User: The target is a bacterial DUF2190 domain-containing protein.

Target sequence: MAGSAMTFTEVTYGTIKKIKAAWVSDDATGAVSGTTANYYDGRLIGAVTVPDGSAAPTDNYDIAVNDSDGVDVALGALADRDTMNTEYRAEASMAGVANSKLTIAVTNAGNSKKGALYLYIR

Starting binder sequence: FEGMSDDEIIEYMMANMEEAVKNGKNIKELHEILEAVFTASPEEKIRLAREHDELFERMKKEDNQ

The predicted pose of the binder on its target:
Amino acid sequence: MAGSAMTFTEVTYGTIKKIKAAWVSDDATGAVSGTTANYYDGRLIGAVTVPDGSAAPTDNYDIAVNDSDGVDVALGALADRDTMNTEYRAEASMAGVANSKLTIAVTNAGNSKKGALYLYIR
Amino acid sequence: FEGMSDDEIIEYMMANMEEAVKNGKNIKELHEILEAVFTASPEEKIRLAREHDELFERMKKEDNQ
Repeated sequence: MAGSAMTFTEVTYGTIKKIKAAWVSDDATGAVSGTTANYYDGRLIGAVTVPDGSAAPTDNYDIAVNDSDGVDVALGALADRDTMNTEYRAEASMAGVANSKLTIAVTNAGNSKKGALYLYIR
Repeated sequence: FEGMSDDEIIEYMMANMEEAVKNGKNIKELHEILEAVFTASPEEKIRLAREHDELFERMKKEDNQ
């Protein structure tokens, strides 16, 4: 029953907020979720998904970035991630965030796997 | 780079990553450099932005093979 975790780190550079979600998937379900402590207002100007170098997730793992209304503001652009690659999605593929916390949900990642999601919001 | 705001530097680096993805390039190293910029001192951010741009330009030249 060990070991899902999601840790959020936020750094602001100029007007851009970087939110890093470092995640560890559950040892039975291949999933993990977590919700940011802060509320955001802005546009998702980019997102990067990084599979862990040693405990890489199962290929085609899925990430959703849900706002407080249950809408995936990444608009499905972070689904079916390649476990072999760091991948980038641009602002045109994603939506804005209006006064909302973000709930990151990783699924189909395999058990006790690791990775990171980086969100850039302006 | 010396005349660019923090926002402009990040936007430039992200635009390079977007272009690299469109050209089918692996962006792992570009992203690692971008990550270093978010915690860098002012002197280091300029050096890192140059490193990022030089790597991106090398990737573009490899397309001419």

Model: Every structure and binding effect described here is a computational prediction, not a measurement.

User: The first variant changes binder Met14 to Glu, Glu18 to Asn and Phe38 to Met. On the target, Met14 touches Ile45, Gly46, Tyr88 and Tyr120; Glu18 touches Tyr88 and Ala90; and Phe38 touches Val11, Tyr13, Lys18 and Tyr120. What happens?

Model: Predicted binding is greatly reduced, and no reliable bound arrangement emerges. Burying a charge at binder position 14, among largely nonpolar groups, is a plausible cause. The starting design remains the template, the best so far, on which each variant is built.

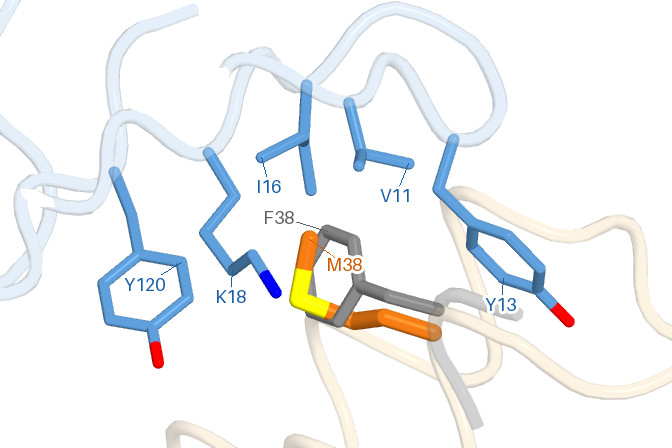
Phe38 to Met, overlaid on the template's pose, with the old side chain gray, the new one orange, and target Val11, Tyr13, Ile16, Lys18 and Tyr120 blue. Only one of the repeated predictions is pictured each time, with dashes for its possible hydrogen bonds; the text goes by what most predictions agree on, which may be fewer bonds.

User: What about binder Glu11 to Ser, His31 to Trp and Leu34 to Phe? Glu11 forms a salt bridge with target Arg122. His31 touches target Val48 and Tyr118 and hydrogen-bonds to Tyr120, which Leu34 also contacts.

Model: These changes are predicted to be tolerated, with binding about unchanged, so the template stays. Ser11 hydrogen-bonds to target Arg122, while Trp31 and Phe34 keep the old contacts and Trp31 adds target Val50. Binder Glu18 loses target Tyr88 and binder Glu35 its hydrogen bond to target Tyr120, perhaps offsetting any gain.

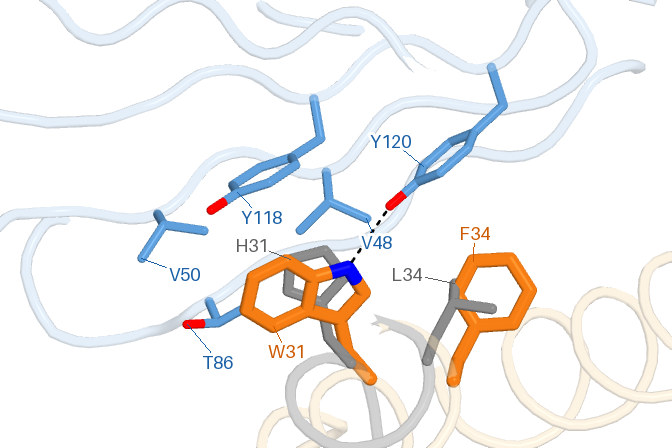
His31 to Trp and Leu34 to Phe, beside target Val48, Val50, Tyr118 and Tyr120.

User: And binder Asp7 to Glu, Met14 to Glu and Phe38 to Tyr? Asp7 touches target Gly14 and hydrogen-bonds to Thr15; the other two lie against the target's tyrosines.

Model: This is a far poorer predicted binder, with no dependable pose. Both variants carrying Glu14 fare badly, strengthening the suspicion that this site needs a nonpolar side chain, though neither isolates it.

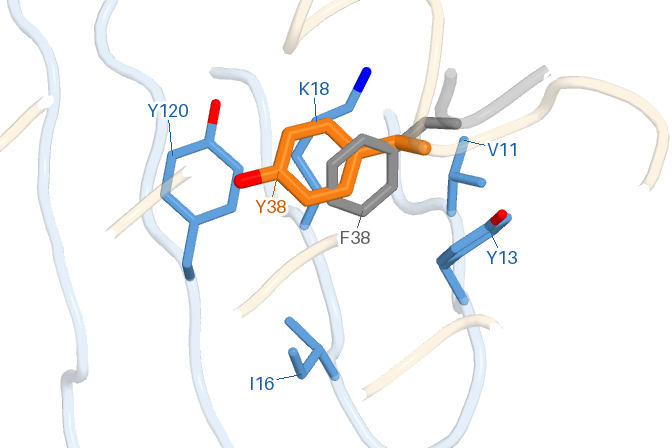
Phe38 to Tyr, overlaid on the template's pose, near target Val11, Tyr13, Lys18 and Tyr120.

User: Take binder Glu18 to Leu, Leu34 to Gln and Glu35 to Phe. Glu18 rests on target Tyr88 and Ala90, and Leu34 on Tyr120. Glu35 pairs with target Lys18, touches Tyr118 and hydrogen-bonds to Tyr120.

Model: Predicted affinity is lower, and the binder's placement is uncertain. Phenylalanine cannot make glutamate's salt bridge or hydrogen bond, and glutamine may be too polar beside the ring of target Tyr120.

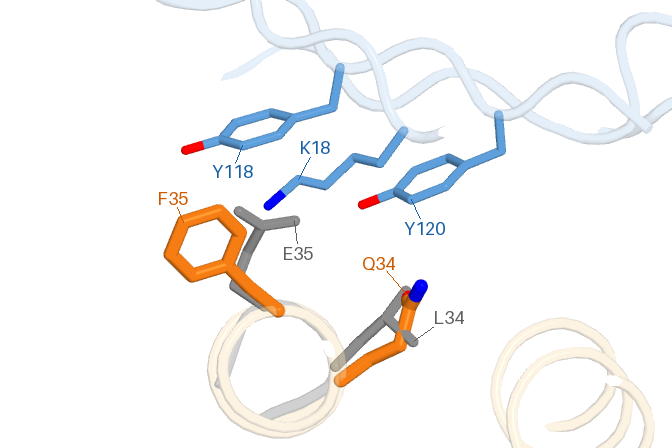
Glu35 to Phe and Leu34 to Gln, with target Lys18, Tyr118 and Tyr120.

User: How about binder Lys28 to Leu, His31 to Glu and Val37 to Ile? Lys28 grazes target Thr86, His31 lies against Val48 and Tyr118, and Val37 meets Tyr13.

Model: The combination is predicted to be very damaging, leaving no trustworthy pose. One possibility is that a carboxylate at binder position 31 poorly replaces a ring against that nonpolar surface.

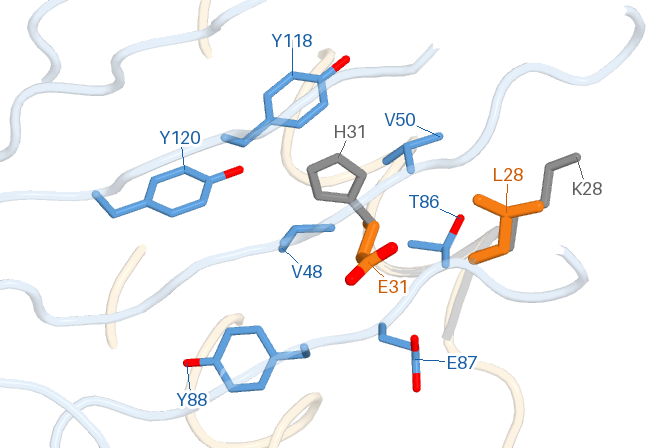
His31 to Glu and Lys28 to Leu, overlaid on the template's pose, near target Val48, Thr86, Tyr118 and Tyr120.

User: Next are binder Glu11 to Met, Val21 to Glu and Asn26 to Arg. The old residues respectively pair with target Arg122, touch Tyr88 and hydrogen-bond to Asn85.

Model: Predicted binding is improved, and this becomes the template. Glu21 forms a salt bridge with target Arg89 and a hydrogen bond to the Tyr88 backbone, despite the like charge of nearby Glu87. Arg26 keeps the bond to target Asn85 and adds one to the Met84 backbone. Met11 only brushes target Ile16, Ile45 and Arg122, but binder Asp7 now pairs with that arginine, and binder Phe38 reaches target Ile16. The longer polar side chains probably help by reaching new partners.

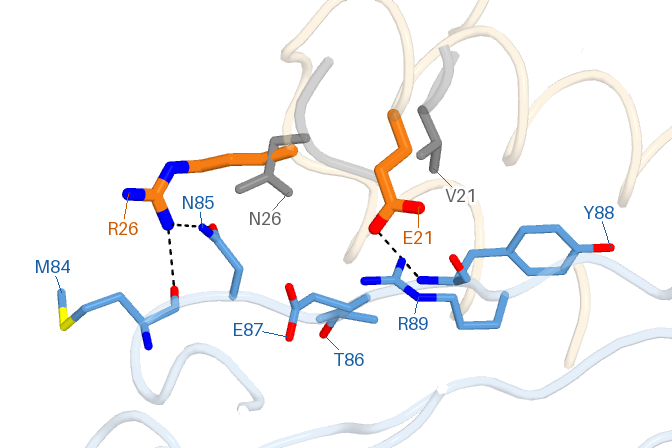
Val21 to Glu and Asn26 to Arg, along target Met84 through Arg89.

User: What of binder Glu2 to Ser, Ile9 to Leu and Leu34 to Met? Only Leu34 has a steady target contact, with Tyr120.

Model: Together they are predicted to boost binding greatly, and all three enter the template. Met34 still meets target Tyr120, Leu9 skims Tyr13, and Ser2 makes no lasting contact. Binder Glu18 loses target Ala90. These small differences do not explain so large a gain.

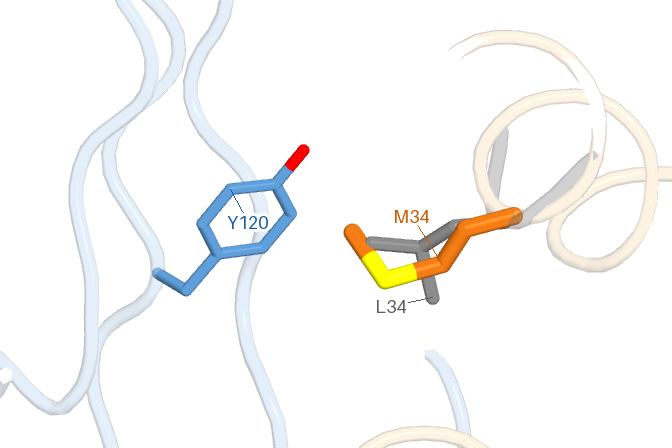
Leu34 to Met, beside target Tyr120.

User: Consider binder Phe38 to Leu, Ile46 to Glu and Asp53 to Gln. Phe38 spans target Val11, Tyr13, Lys18 and Tyr120; the others, in the third helix, have no steady target contact.

Model: The result is a poorer predicted binder, so the template stands. Leu38 retains only target Tyr13, and Glu46 and Gln53 stay off the interface. Binder Asp6 loses a hydrogen bond to target Tyr13, while binder Ile10 gains target Tyr120. Which change is responsible is unclear.

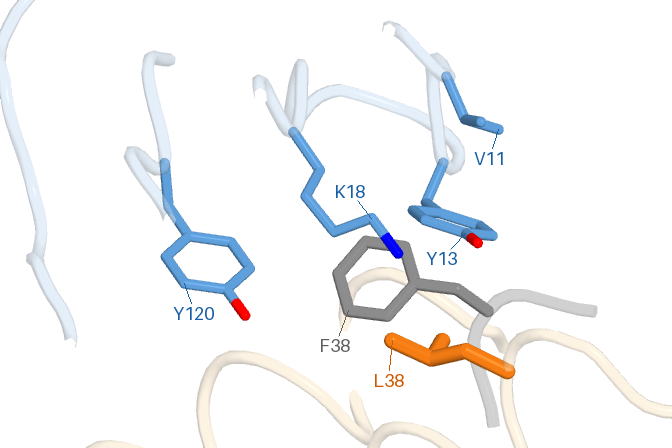
Phe38 to Leu, with target Val11, Tyr13, Lys18 and Tyr120.

User: And binder Ile10 to Val, Glu35 to Arg and Phe38 to Ile? Ile10 touches target Tyr13 and Ile16, Glu35 pairs with Lys18, and Phe38 lies against Tyr13 and its neighbors.

Model: Predicted affinity is much lower, and the binder shifts position. Val10 only grazes target Ile16, Ile38 keeps just Tyr13, and Arg35 has no stable partner. Putting a positive charge opposite target Lys18 probably hurts, as may the shorter side chain at binder position 10.

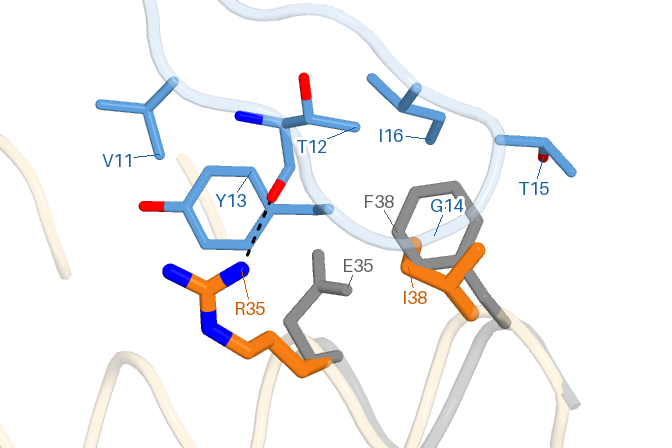
Phe38 to Ile and Glu35 to Arg, with the old binder overlaid on the new pose, near target Val11 through Ile16.

User: What about binder Met14 to Leu, Arg26 to Asn and His31 to Phe? Met14 touches target Ile45, Tyr88 and Tyr120. Arg26 bonds to target Asn85, and His31 touches Val48 and Tyr118 while bonding to Tyr120.

Model: This set is predicted to diminish binding. Leu14 keeps the same partners, and Phe31 adds target Val50 and Thr86 but cannot hydrogen-bond to Tyr120. Asn26 scarcely reaches target Asn85. Weaker polar contacts may outweigh the added packing.

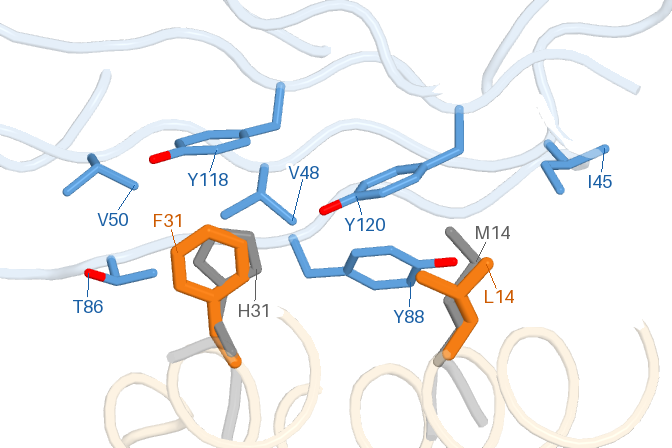
His31 to Phe and Met14 to Leu, among target Ile45, Val48, Val50, Tyr88, Tyr118 and Tyr120.

User: Now binder Asp6 to Pro, Met11 to Leu and Glu21 to Leu. Asp6 hydrogen-bonds to target Tyr13, Met11 brushes Ile16, Ile45 and Arg122, and Glu21 bonds to Tyr88 and Arg89.

Model: Predicted binding is reduced. Pro6 touches target Tyr13 and Gly14 without a hydrogen bond, and Leu11 remains peripheral. Leu21 merely rests on target Tyr88, so the lost salt bridge and backbone bond are likely contributors.

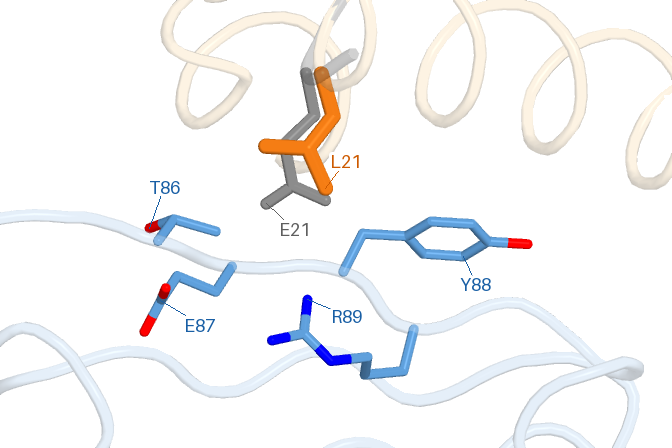
Glu21 to Leu, beside target Thr86 through Arg89.

User: How do binder Glu18 to Asp, Ile27 to Ala and Met34 to Leu fare? Glu18 touches target Tyr88, Ile27 covers Thr86, Glu87 and Tyr88, and Met34 meets Tyr120.

Model: They are predicted to be strongly damaging. Asp18 keeps target Tyr88 and adds Ala90, and Leu34 keeps Tyr120, but Ala27 makes only glancing contact with Thr86 and Tyr88. Alanine seems too small to cover that stretch, though undoing Met34 could also matter.

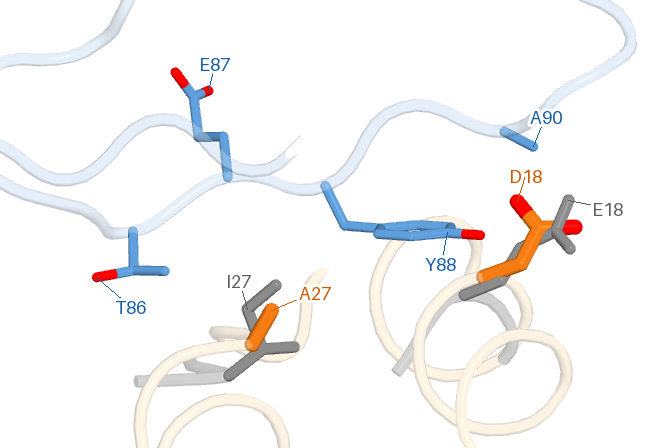
Ile27 to Ala and Glu18 to Asp, with target Thr86, Glu87, Tyr88 and Ala90.

User: Take binder Asp7 to Asn, Glu21 to Asp and Arg26 to Tyr. Asp7 bonds to target Thr15 and Arg122, Glu21 to Tyr88 and Arg89, and Arg26 to Asn85.

Model: Predicted affinity is lower. Asn7 preserves hydrogen bonding to target Thr15 but loses the salt bridge. Asp21 only touches target Tyr88, and Tyr26 finds no steady partner. The losses of charge pairing and hydrogen bonding plausibly add up.

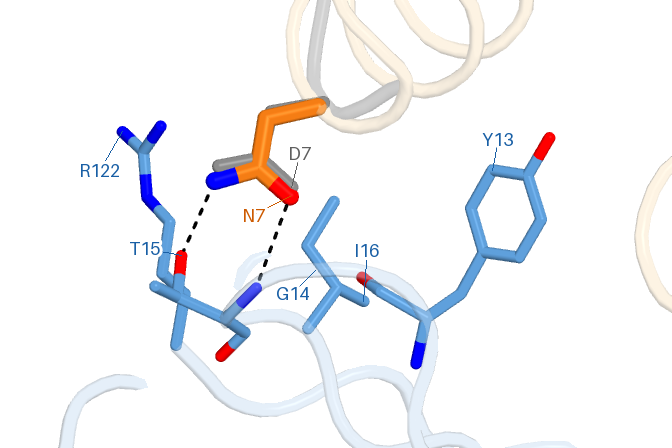
Asp7 to Asn, near target Gly14, Thr15, Ile16 and Arg122.

User: And binder Ile10 to Ser, Glu18 to Val and Glu21 to Arg? Ile10 contacts target Tyr13 and Ile16, Glu18 contacts Tyr88, and Glu21 pairs with Arg89.

Model: This variant is a much poorer predicted binder. Val18 keeps target Tyr88, but Ser10 loses Ile16 and Arg21 makes no lasting contact. Binder Met14 also slips off target Tyr88. Repulsion from target Arg89 and lost nonpolar bulk at binder position 10 are both reasonable explanations.

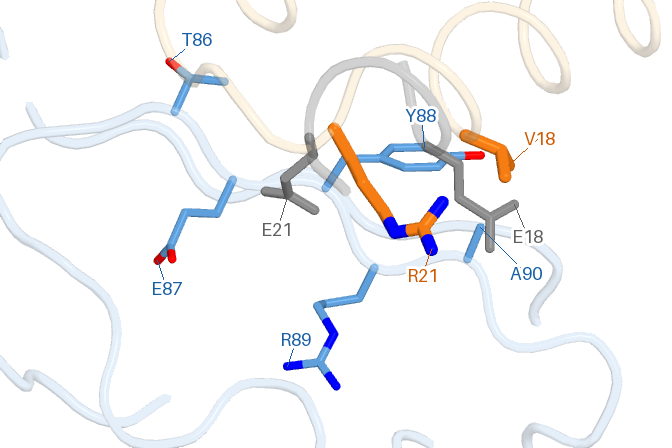
Glu21 to Arg and Glu18 to Val, along target Thr86 through Ala90.

User: What about binder Asp7 to Glu, Glu21 to Asp and Glu35 to Phe? These currently form salt bridges with target Arg122, Arg89 and Lys18, respectively, along with hydrogen bonds.

Model: Predicted binding is sharply reduced. Glu7 touches target Ile16 but loses Thr15 and Arg122. Asp21 pairs with target Arg89 this time but lacks the backbone bond to Tyr88. Phe35 contacts target Lys18 and Tyr118 without polar bonds. Side-chain length appears to matter as well as charge.

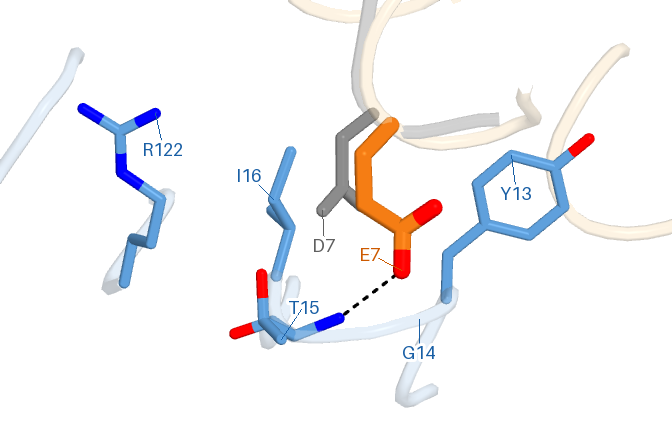
Asp7 to Glu, near target Gly14, Thr15, Ile16 and Arg122.

User: Consider binder Phe38 to Leu, Thr39 to Glu and Ile46 to Glu. Phe38 touches target Val11, Tyr13, Lys18 and Tyr120, while the others have no steady target contact.

Model: The trio is predicted to be advantageous and becomes the template. Leu38 touches only target Tyr13, neither glutamate makes a steady contact, and binder His31 loses its hydrogen bond to target Tyr120, so the contacts do not explain the gain. The earlier variant with Leu38 and Glu46 had Gln53 and lacked Glu39, suggesting that adding Glu39, keeping Asp53, or both make the difference, perhaps through overall charge or helix stability.

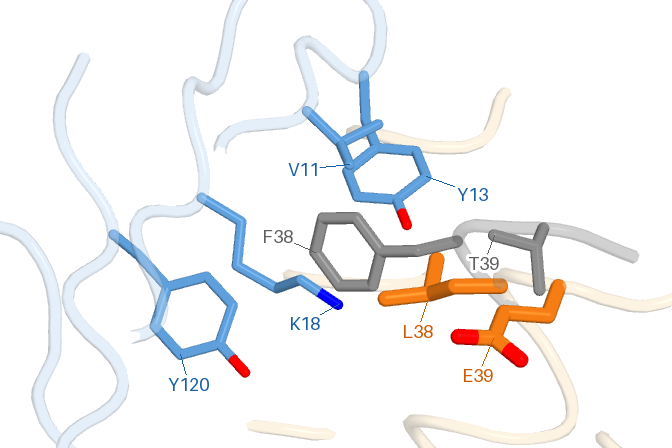
Phe38 to Leu and Thr39 to Glu, near target Val11, Tyr13, Lys18 and Tyr120.

User: Which design is best overall, and what does this target want?

Model: That last template is a far better predicted binder than the start, with a confidently modelled interface.

Final binder sequence: FSGMSDDELIMYMMANMEEAEKNGKRIKELHEIMEAVLEASPEEKERLAREHDELFERMKKEDNQ

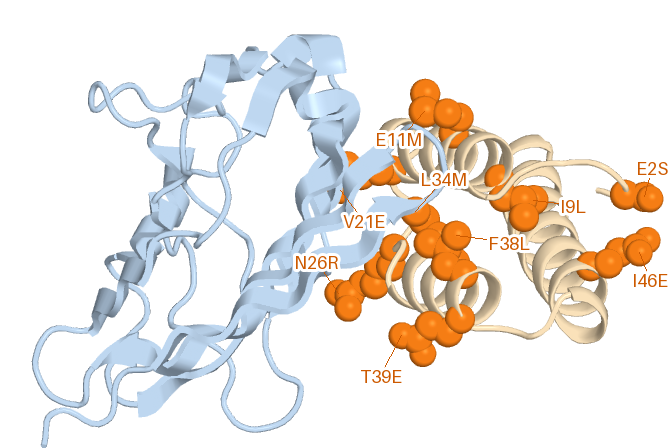
The final complex, with the target pale blue, the binder pale orange, and side chains that differ from the start as orange spheres.

The predictions favor nonpolar side chains against the target's tyrosine-rich strands: binder Ile10 against target Tyr13 and Ile16, binder Met14 between target Ile45, Tyr88 and Tyr120, binder Ile27 over target Thr86 through Tyr88, and binder Met34 on target Tyr120. Binder position 31 seems to suit a ring able to hydrogen-bond, while leucine can suffice at 38.

Around these, they favor polar groups of the right length and charge: binder Asp7 for target Thr15, binder Glu21 for target Arg89 and the Tyr88 backbone, binder Arg26 for target Met84 and Asn85, and binder Glu35 for target Lys18 and Tyr120.

They disfavor glutamate at binder positions 14 and 31, smaller side chains at 10 and 27, and replacing the acids at 7, 21 and 35, especially with arginine at the latter two. Because the changes always come in groups, each preference remains an inference.